# Designing a minibinder against ribosomal protein eL18

The target is large ribosomal subunit protein eL18 from unclassified Candidatus Micrarchaeota.

Target sequence: MVKKGPENIQTRKLAANLEATGRKNKSGLWERVASILNKPSRSRCEVNLDRLDKITKEGDTAVVAGKILGNGALTHKLTIAYWKASASALEKIKASGSKAMTLAEMAEKNPKGSKTILVK

Starting binder sequence: SEEELLELLEEIEELAEEMYEVSKDIINEFIEKLKENPNISEDERFQYYMQLYTILKYFIEDLAEILEEIEEAEEAQ

Backbone model:
């Protein structure tokens, strides 16, 4: 077997932090995000903007358990938490008026993970 | 095959190095927090303890998968 766990030290550290936050606050969202991030890199999700736009509505808070790719566009404003995003994805998110932050930042502000849509 | 076993052992070495580096980063962050404020809350200390525990759990799970692959490779011989 060639691929195991997170791609790098920072991914494992993030997953451990999110799992600890989820356990402390009894948040299934953060425990599930941590579980997804700790999977082998080939299993992690990559989400294009057009898919993200299709499954969300104006004002939604989306928690992306993976990387956001720049294909497509956002047609409404979102609050988005993500692990990684391509440069083109970040530019388009900003252009749409959407708010973007890292998963760690969202977990600090919303430790229970309330009123969010998990995107995987 | 001997080649398969050597590759799996190298994966264990890489896993151990990653585990060490992640744990070291968490411990160093915790130490720096304590230097800034020796009276950090019990909740914040618990967060660091849980992170360290979680890293050990990840290591054990990944190691078990590699050991299963070693066992399967030896049985196929």
């Amino acid at each position: 077997m060639v691929k195991k766990g997170p791609e790098n030290i920072q991914t494992r550290k993030l997953a451990a932090n999110l799992e600890a936050t989820g356990r402390k606050n009894k948040s299934g969202l953060w425990e599930r995000v941590a579980s997804i991030l700790n999977k082998p890199s080939r299993s992690r999700c990559e989400v294009n903007l057009d898919r993200l736009d299709k499954i969300t509505k104006e004002g939604d808070t989306a928690v992306v358990a993976g990387k956001i790719l720049g294909n497509g566009a956002l047609t409404h404003k979102l609050t988005i938490a993500y692990w990684k995003a391509s440069a083109s994805a970040l530019e388009k998110i900003k252009a749409s008026g959407s708010k973007a932050m890292t998963l760690a930042e969202m977990a600090e502000k919303n430790p229970k993970g309330s009123k969010t849509i998990l995107v995987k | 095959s001997e080649e398969e076993l050597l590759e799996l052992l190298e994966e264990i070495e890489e896993l151990a190095e990653e585990m060490y580096e992640v744990s070291k980063d968490i411990i160093n962050e915790f130490i720096e927090k304590l230097k800034e404020n020796p009276n950090i809350s019990e909740d914040e200390r618990f967060q660091y303890y849980m992170q360290l525990y979680t890293i050990l759990k990840y290591f054990i799970e990944d190691l078990a998968e590699i050991l299963e692959e070693i066992e399967e490779a030896e049985e196929a011989q």

All structures and binding outcomes here come from computation, not experiment.

## Glutamate 21 to proline

Mutating the binder's glutamate 21 to proline, in its first helix, gives a predicted loss against the starting design, which remains the template. Neither sequence adopts a reliable position on the target, so contacts cannot explain the difference.

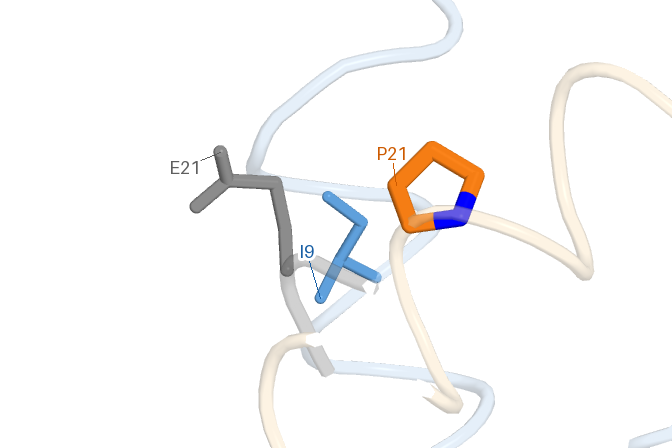
Glutamate 21 to proline near target Ile9, with the old side chain gray, the new one orange and target residues blue. In every panel, a dashed line is a polar contact in that particular model; the description keeps to bonds found in a majority of the models.

## Glutamate 11 to proline

Glutamate 11 to proline, earlier in the same helix, is predicted to be beneficial, and this mutant becomes the template. The complex now has a defined arrangement, although Pro11 itself makes no persistent target contact. Proline restricts the backbone and tends to interrupt helices, so the effect may be indirect.

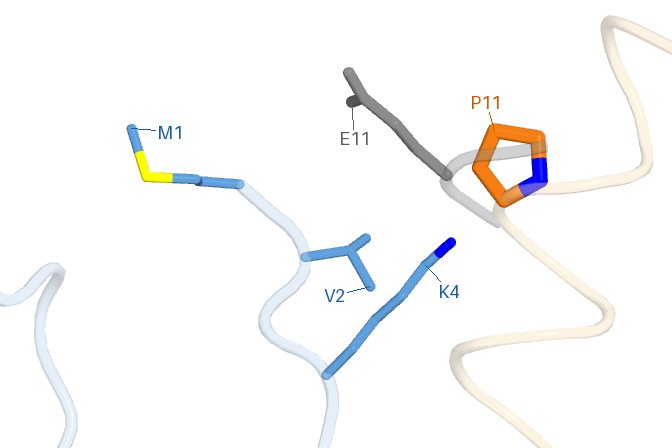
Glutamate 11 to proline, with target Met1, Val2 and Lys4.

## Valine 22 to glutamine

Valine 22 to glutamine produces a large predicted loss. In the template, Val22 rests against the target's Ile9 and Lys13, whereas the mutant cannot be placed reliably. A longer, polar side chain probably suits this hydrophobic contact poorly.

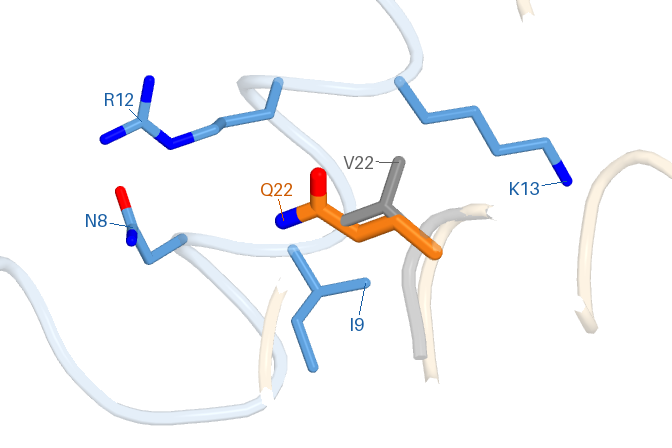
Valine 22 to glutamine, overlaid on the template's pose, with target Ile9, Arg12 and Lys13.

## Glutamate 18 to arginine and tyrosine 53 to histidine

Together, glutamate 18 to arginine and tyrosine 53 to histidine underperform in silico, leaving the binding mode uncertain. The template's Glu18 forms a salt bridge with target Arg12 and a hydrogen bond with Asn8, while Tyr53, in the second helix, only grazes target Arg23. Placing arginine opposite arginine is a plausible cause, but the mutations are not tested separately.

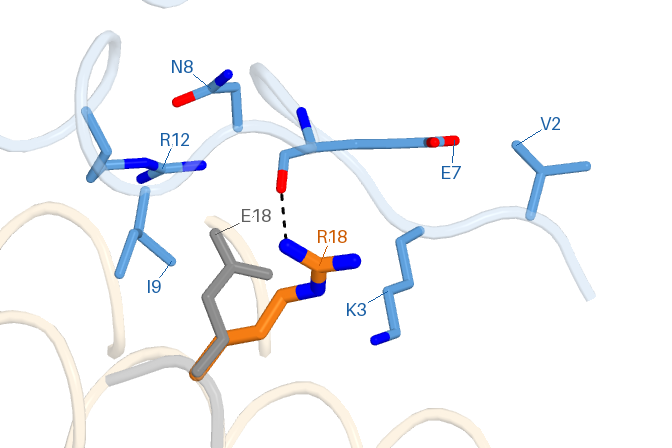
Glutamate 18 to arginine, with target Lys3, Asn8 and Arg12.

## Isoleucine 31 to leucine

For isoleucine 31 to leucine, the predicted effect is strongly negative, and the defined arrangement disappears. Ile31 has no lasting contact with the target, so the interface offers no explanation. The altered branching might disturb the binder's own packing.

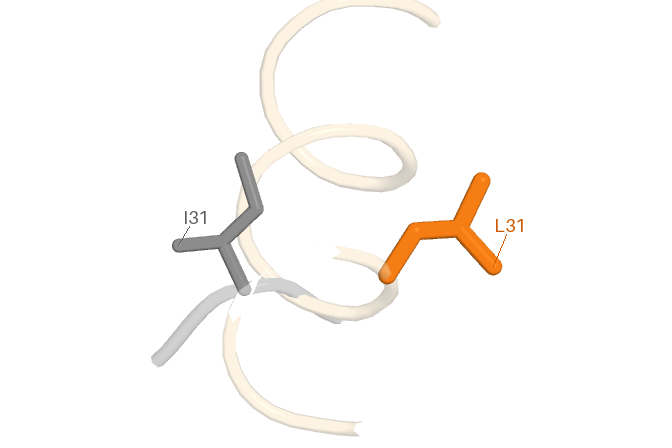
Isoleucine 31 to leucine, overlaid on the template's pose, with no target residue close enough to draw.

## Aspartate 25 to glutamate and glutamate 29 to asparagine

Combining aspartate 25 to glutamate with glutamate 29 to asparagine is predicted to be deleterious. In the template, Asp25 hydrogen-bonds to target Gln10 and Glu29 pairs with target Lys13; the mutant has no dependable placement. Either the extra length at 25 or the missing charge at 29 could be responsible.

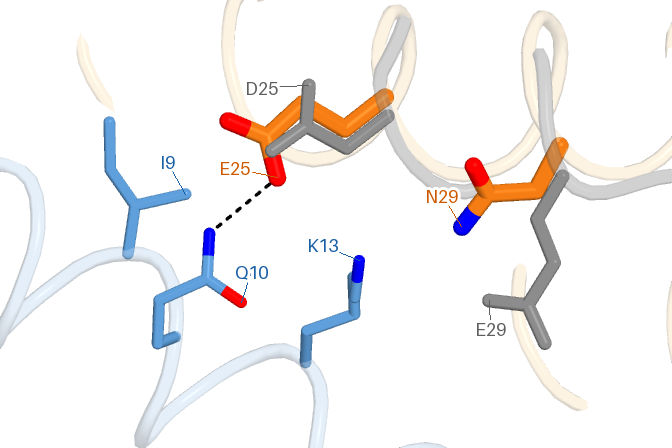
Aspartate 25 to glutamate and glutamate 29 to asparagine, with target Ile9, Gln10 and Lys13.

## Glutamate 18 to glutamine and methionine 50 to tyrosine

A large predicted loss follows glutamate 18 to glutamine with methionine 50 to tyrosine, and the model no longer settles on a binding mode. Glutamine lacks the charge that pairs Glu18 with target Arg12. Tyrosine puts a rigid ring where flexible Met50 lies against target Ala20 and Arg23. Both changes may contribute.

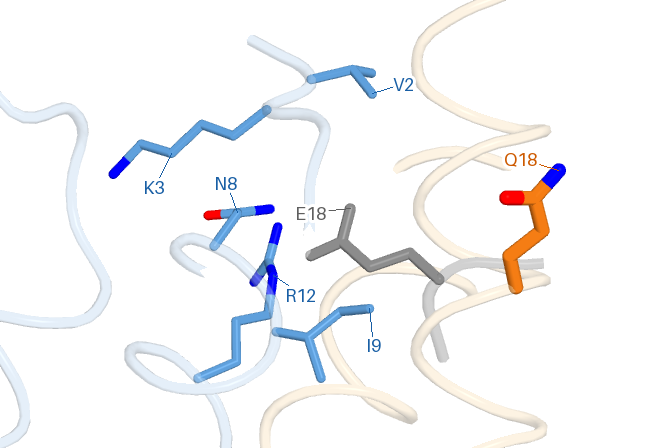
Glutamate 18 to glutamine, overlaid on the template's pose, with target Lys3, Asn8 and Arg12.

## Methionine 19 to phenylalanine and tyrosine 53 to arginine

The mutant carrying methionine 19 to phenylalanine and tyrosine 53 to arginine underperforms in silico and docks ambiguously. Met19 lies against target Arg12, where a ring may fit less well. Arginine at 53 could also be repelled by target Arg23, which the tyrosine brushes.

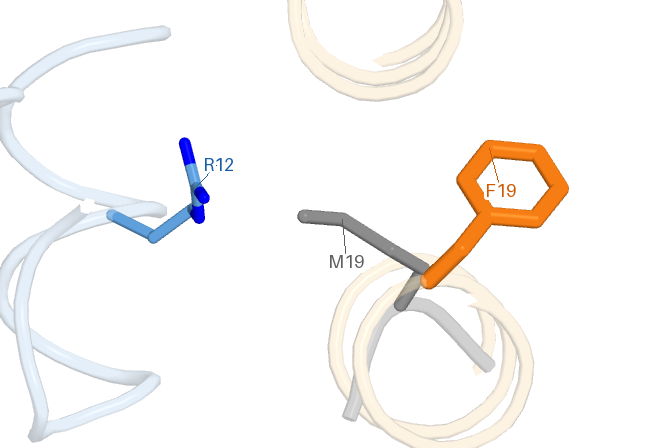
Methionine 19 to phenylalanine, with target Arg12.

## Glutamate 29 to glutamine and isoleucine 55 to valine

Glutamate 29 to glutamine plus isoleucine 55 to valine is predicted to be strongly deleterious, with no reliable complex. One mutation removes the charge that pairs with target Lys13, and the other shortens a side chain resting on target Ala16. Although both look conservative, together they may weaken the hold of both binder helices.

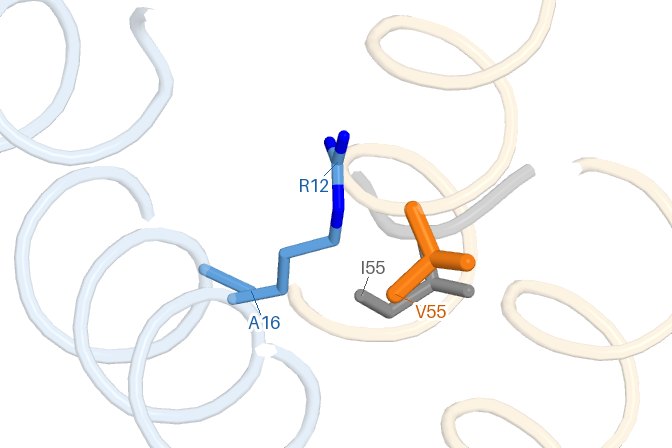
Isoleucine 55 to valine, with target Arg12 and Ala16.

## Glutamine 51 to methionine and threonine 54 to serine

Glutamine 51 to methionine with threonine 54 to serine brings a large predicted gain, and the mutant becomes the template. Met51 covers target Ala16 and Asn17 as glutamine does, but with a nonpolar side chain. Ser54 keeps threonine's contact with target Ala16 and gives up the one with Glu19.

Elsewhere, binder Asp25 gains a salt bridge to target Lys13, while binder Asp43 and Gln47 engage target Lys24 through a salt bridge and a hydrogen bond, respectively. The second helix may be better seated, though neither mutation can be credited alone.

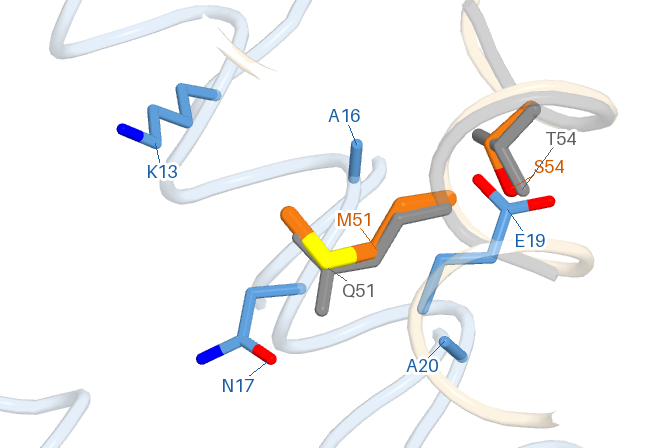
Glutamine 51 to methionine and threonine 54 to serine, with target Ala16, Asn17 and Glu19.

## Methionine 51 to phenylalanine and glutamate 61 to aspartate

With methionine 51 to phenylalanine and glutamate 61 to aspartate, the predicted effect is sharply negative and the placement becomes uncertain. Met51 sits against target Ala16 and Asn17, while Glu61 merely skims target Asn38. That makes the ring at 51 the likelier cause, although this pair cannot establish it.

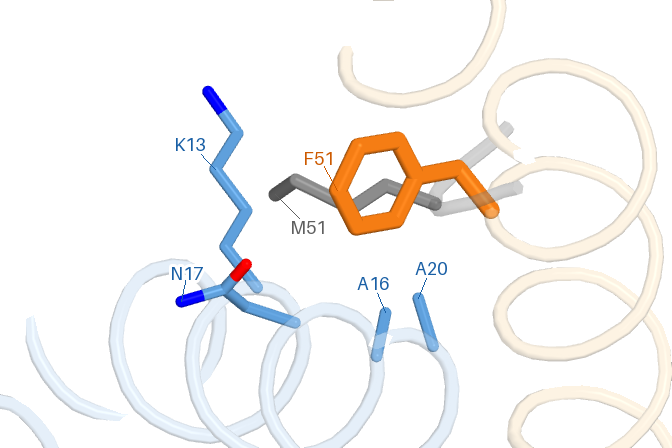
Methionine 51 to phenylalanine, with target Ala16, Asn17 and Ala20.

## Methionine 51 to tyrosine

On its own, methionine 51 to tyrosine causes a large predicted loss, again without a dependable binding mode. Glutamine and methionine, both unbranched and flexible, fit against target Ala16 and Asn17. The two aromatic mutants suggest that this space is too tight for a ring.

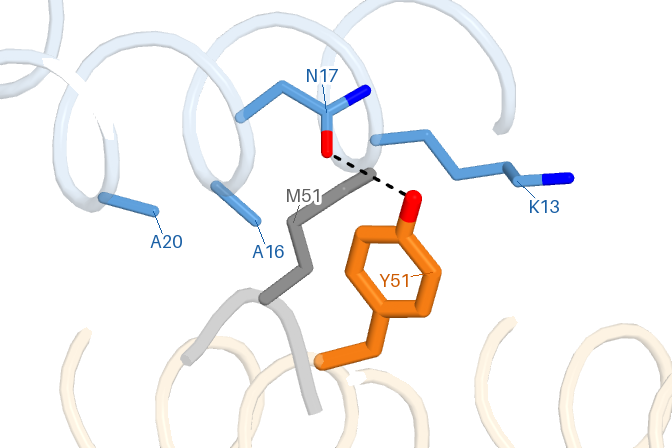
Methionine 51 to tyrosine, with target Ala16, Asn17 and Ala20.

## Serine 54 to valine

Serine 54 to valine outperforms the template in silico and replaces it. Valine keeps the contact with target Ala16 and restores the one with Glu19 seen with threonine, suggesting that a branched side chain fills this space better than serine.

The interface also extends to the target's N-terminal loop: binder Pro11 meets Met1, binder Glu18 pairs with Lys3, and binder Asp62 lies against Lys4. Binder Tyr58 loses a hydrogen bond to the backbone of target Ala16.

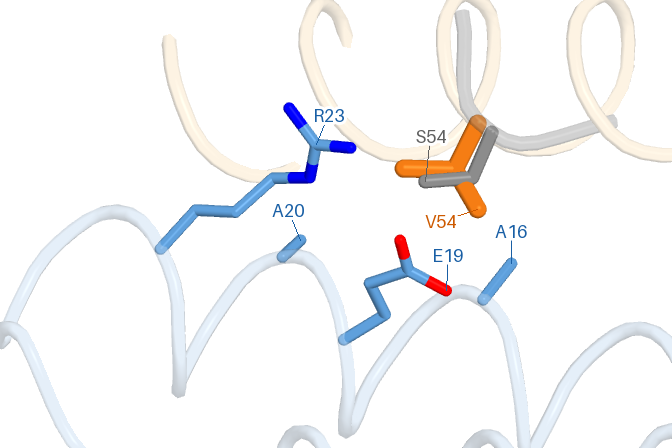
Serine 54 to valine, with target Ala16, Glu19 and Ala20.

## Tyrosine 58 to glutamine

Tyrosine 58 to glutamine results in a predicted loss. Tyr58 spans target Ala15, Ala16 and Asn38, and hydrogen-bonds to Glu19 and the Ala15 backbone. Glutamine forms hydrogen bonds with target Arg12 and Asn38 instead, but leaves the alanines, and binder contacts with target Met1 and Lys4 also lapse. The new polar bonds apparently cannot replace the ring's broad coverage.

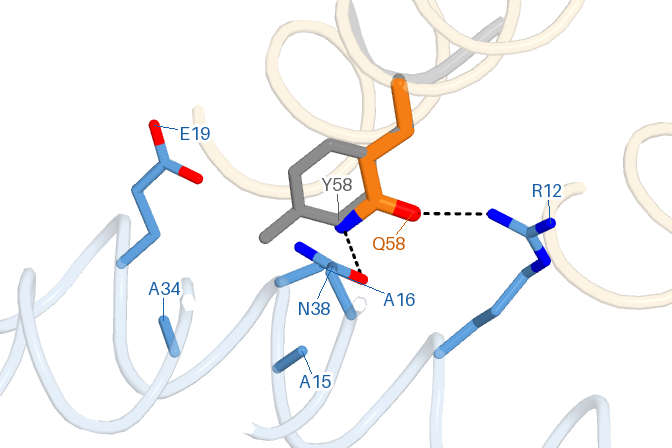
Tyrosine 58 to glutamine, with target Arg12, Ala15, Ala16, Glu19 and Asn38.

## Valine 22 to phenylalanine

Valine 22 to phenylalanine is predicted to be highly deleterious. Val22 nestles among target Ile9, Arg12 and Lys13, whereas the mutant finds no reliable position. Since polar glutamine and nonpolar phenylalanine both fare badly here, limited room is a likely common cause.

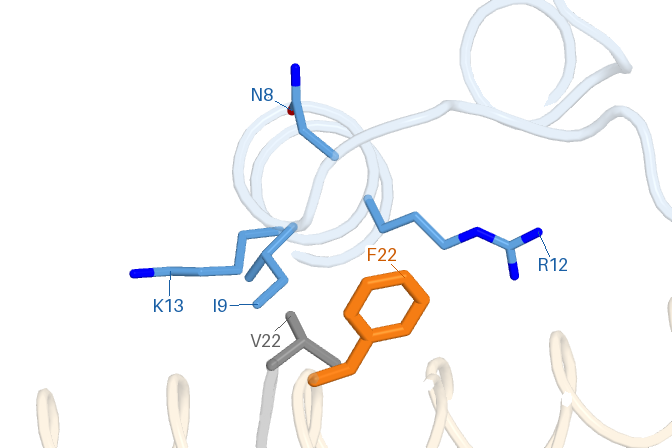
Valine 22 to phenylalanine, with target Ile9, Arg12 and Lys13.

## Aspartate 43 to glutamate

Aspartate 43 to glutamate is predicted to be neutral, so the template stays. The salt bridge to target Lys24 gives way to a glancing contact, which suggests that this particular ion pair contributes little.

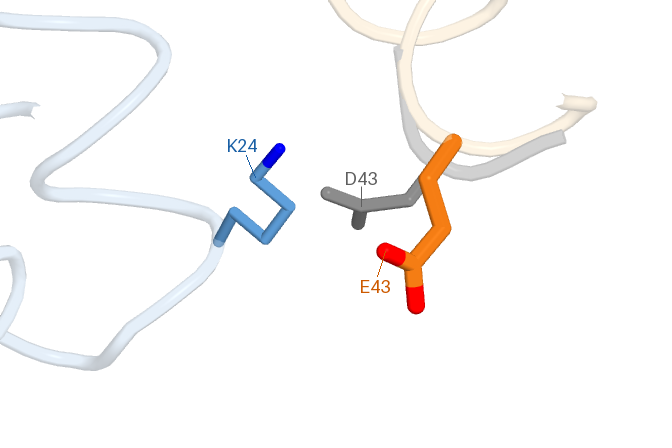
Aspartate 43 to glutamate, with target Lys24.

## Glutamate 29 to isoleucine and lysine 57 to methionine

Glutamate 29 to isoleucine with lysine 57 to methionine underperforms badly in silico. Ile29 hardly reaches target Lys13, the glutamate's salt-bridge partner. Met57 lies against target Arg23, relieving a like-charge approach but sacrificing the lysine's salt bridge to target Glu19.

Binder Glu18 gains a hydrogen bond to target Asn8 but lets go of Lys3, and binder Pro11 and Val22 part from target Met1 and Lys13, respectively. The lost charge pairs probably outweigh the relief, though their separate costs are unknown.

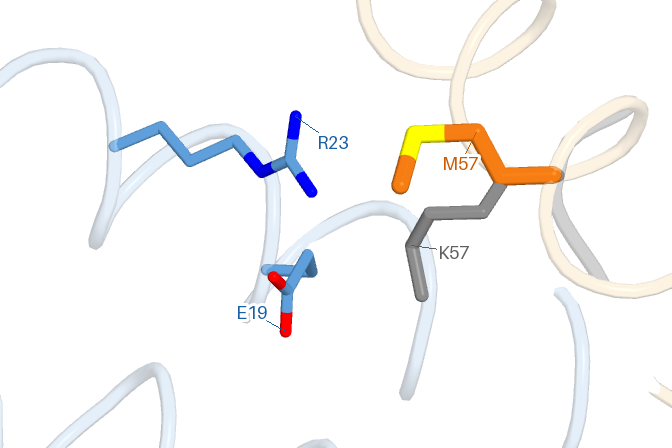
Lysine 57 to methionine, with target Glu19 and Arg23.

## Glutamine 47 to histidine

The predicted effect of glutamine 47 to histidine is negligible, and the template is retained. Gln47 hydrogen-bonds to target Asn17, Thr21 and Lys24 and touches Ala20. Histidine keeps a hydrogen bond to Asn17 and rests against that residue and Ala20. Binder contacts with target Met1, Lys3 and Lys4 are also lost, so the contacts do not readily explain the even result.

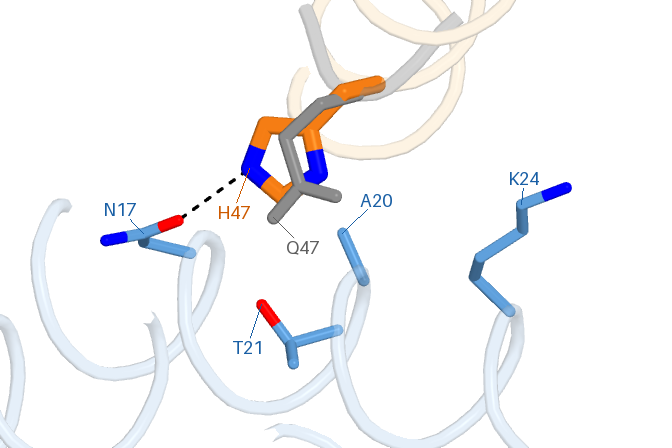
Glutamine 47 to histidine, with target Asn17, Ala20, Thr21 and Lys24.

## Tyrosine 58 to lysine

Tyrosine 58 to lysine leads to a large predicted loss. Lysine still touches target Asn38, but abandons Ala15, Ala16 and Glu19 and brings a positive charge close to Arg12. Binder Pro11, Glu18 and Met19 also lose their contacts with target Met1, Lys3 and Arg12, respectively. Repulsion, added to the missing ring, may explain why lysine costs more than glutamine.

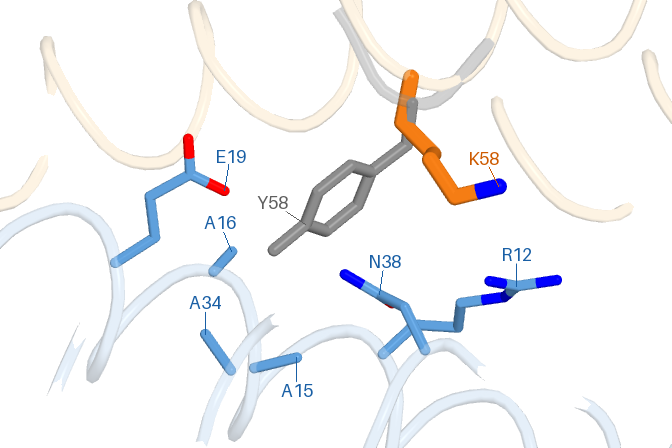
Tyrosine 58 to lysine, with target Arg12, Ala15, Ala16, Glu19 and Asn38.

## What the target wants from a binder

The best design overall is the serine 54 to valine mutant. Relative to the start it carries glutamate 11 to proline, glutamine 51 to methionine and threonine 54 to valine, giving a large predicted gain and a confidently modelled interface.

Final binder sequence: SEEELLELLEPIEELAEEMYEVSKDIINEFIEKLKENPNISEDERFQYYMMLYVILKYFIEDLAEILEEIEEAEEAQ

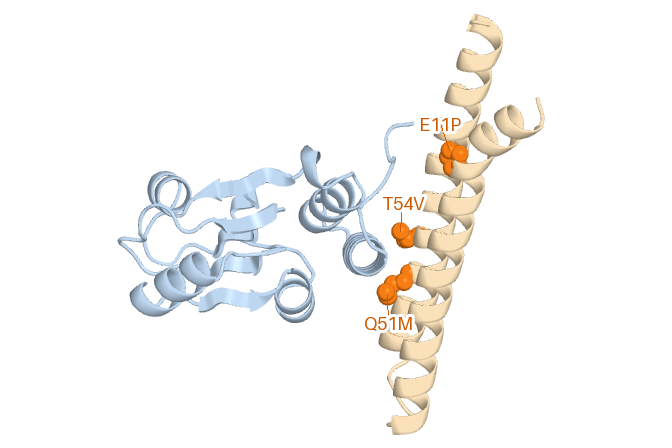
The final complex, with the target pale blue, the binder pale orange and side chains that differ from the start as orange spheres.

The predictions favor closely fitting nonpolar side chains along the target helix that runs from Ile9 to Lys24. Binder position 22 suits a compact valine beside target Ile9. Around target Ala16 and Ala20, the preferred binder residues are flexible methionine at 51, valine over serine at 54, and tyrosine at 58, which combines a broad ring with hydrogen bonding. Binder Met19, Met50 and Ile55 complete this surface, though they are mutated only in pairs.

Around these contacts, the predictions favor complementary charges: binder Glu18 and Asp62 with target Arg12, binder Asp25 and Glu29 with target Lys13, and binder Lys57 with target Glu19. This support comes from modelled contacts and double mutants, so individual contributions remain uncertain. Positions 43 and 47 tolerate the substitutions tried. Proline at 11 and isoleucine at 31 are also favored, for reasons that direct contacts do not establish.

The models argue against larger side chains at binder position 22, aromatic rings at 51, giving up the ring at 58, removing the acids opposite target Arg12 and Lys13, and placing positive charge near target Arg12.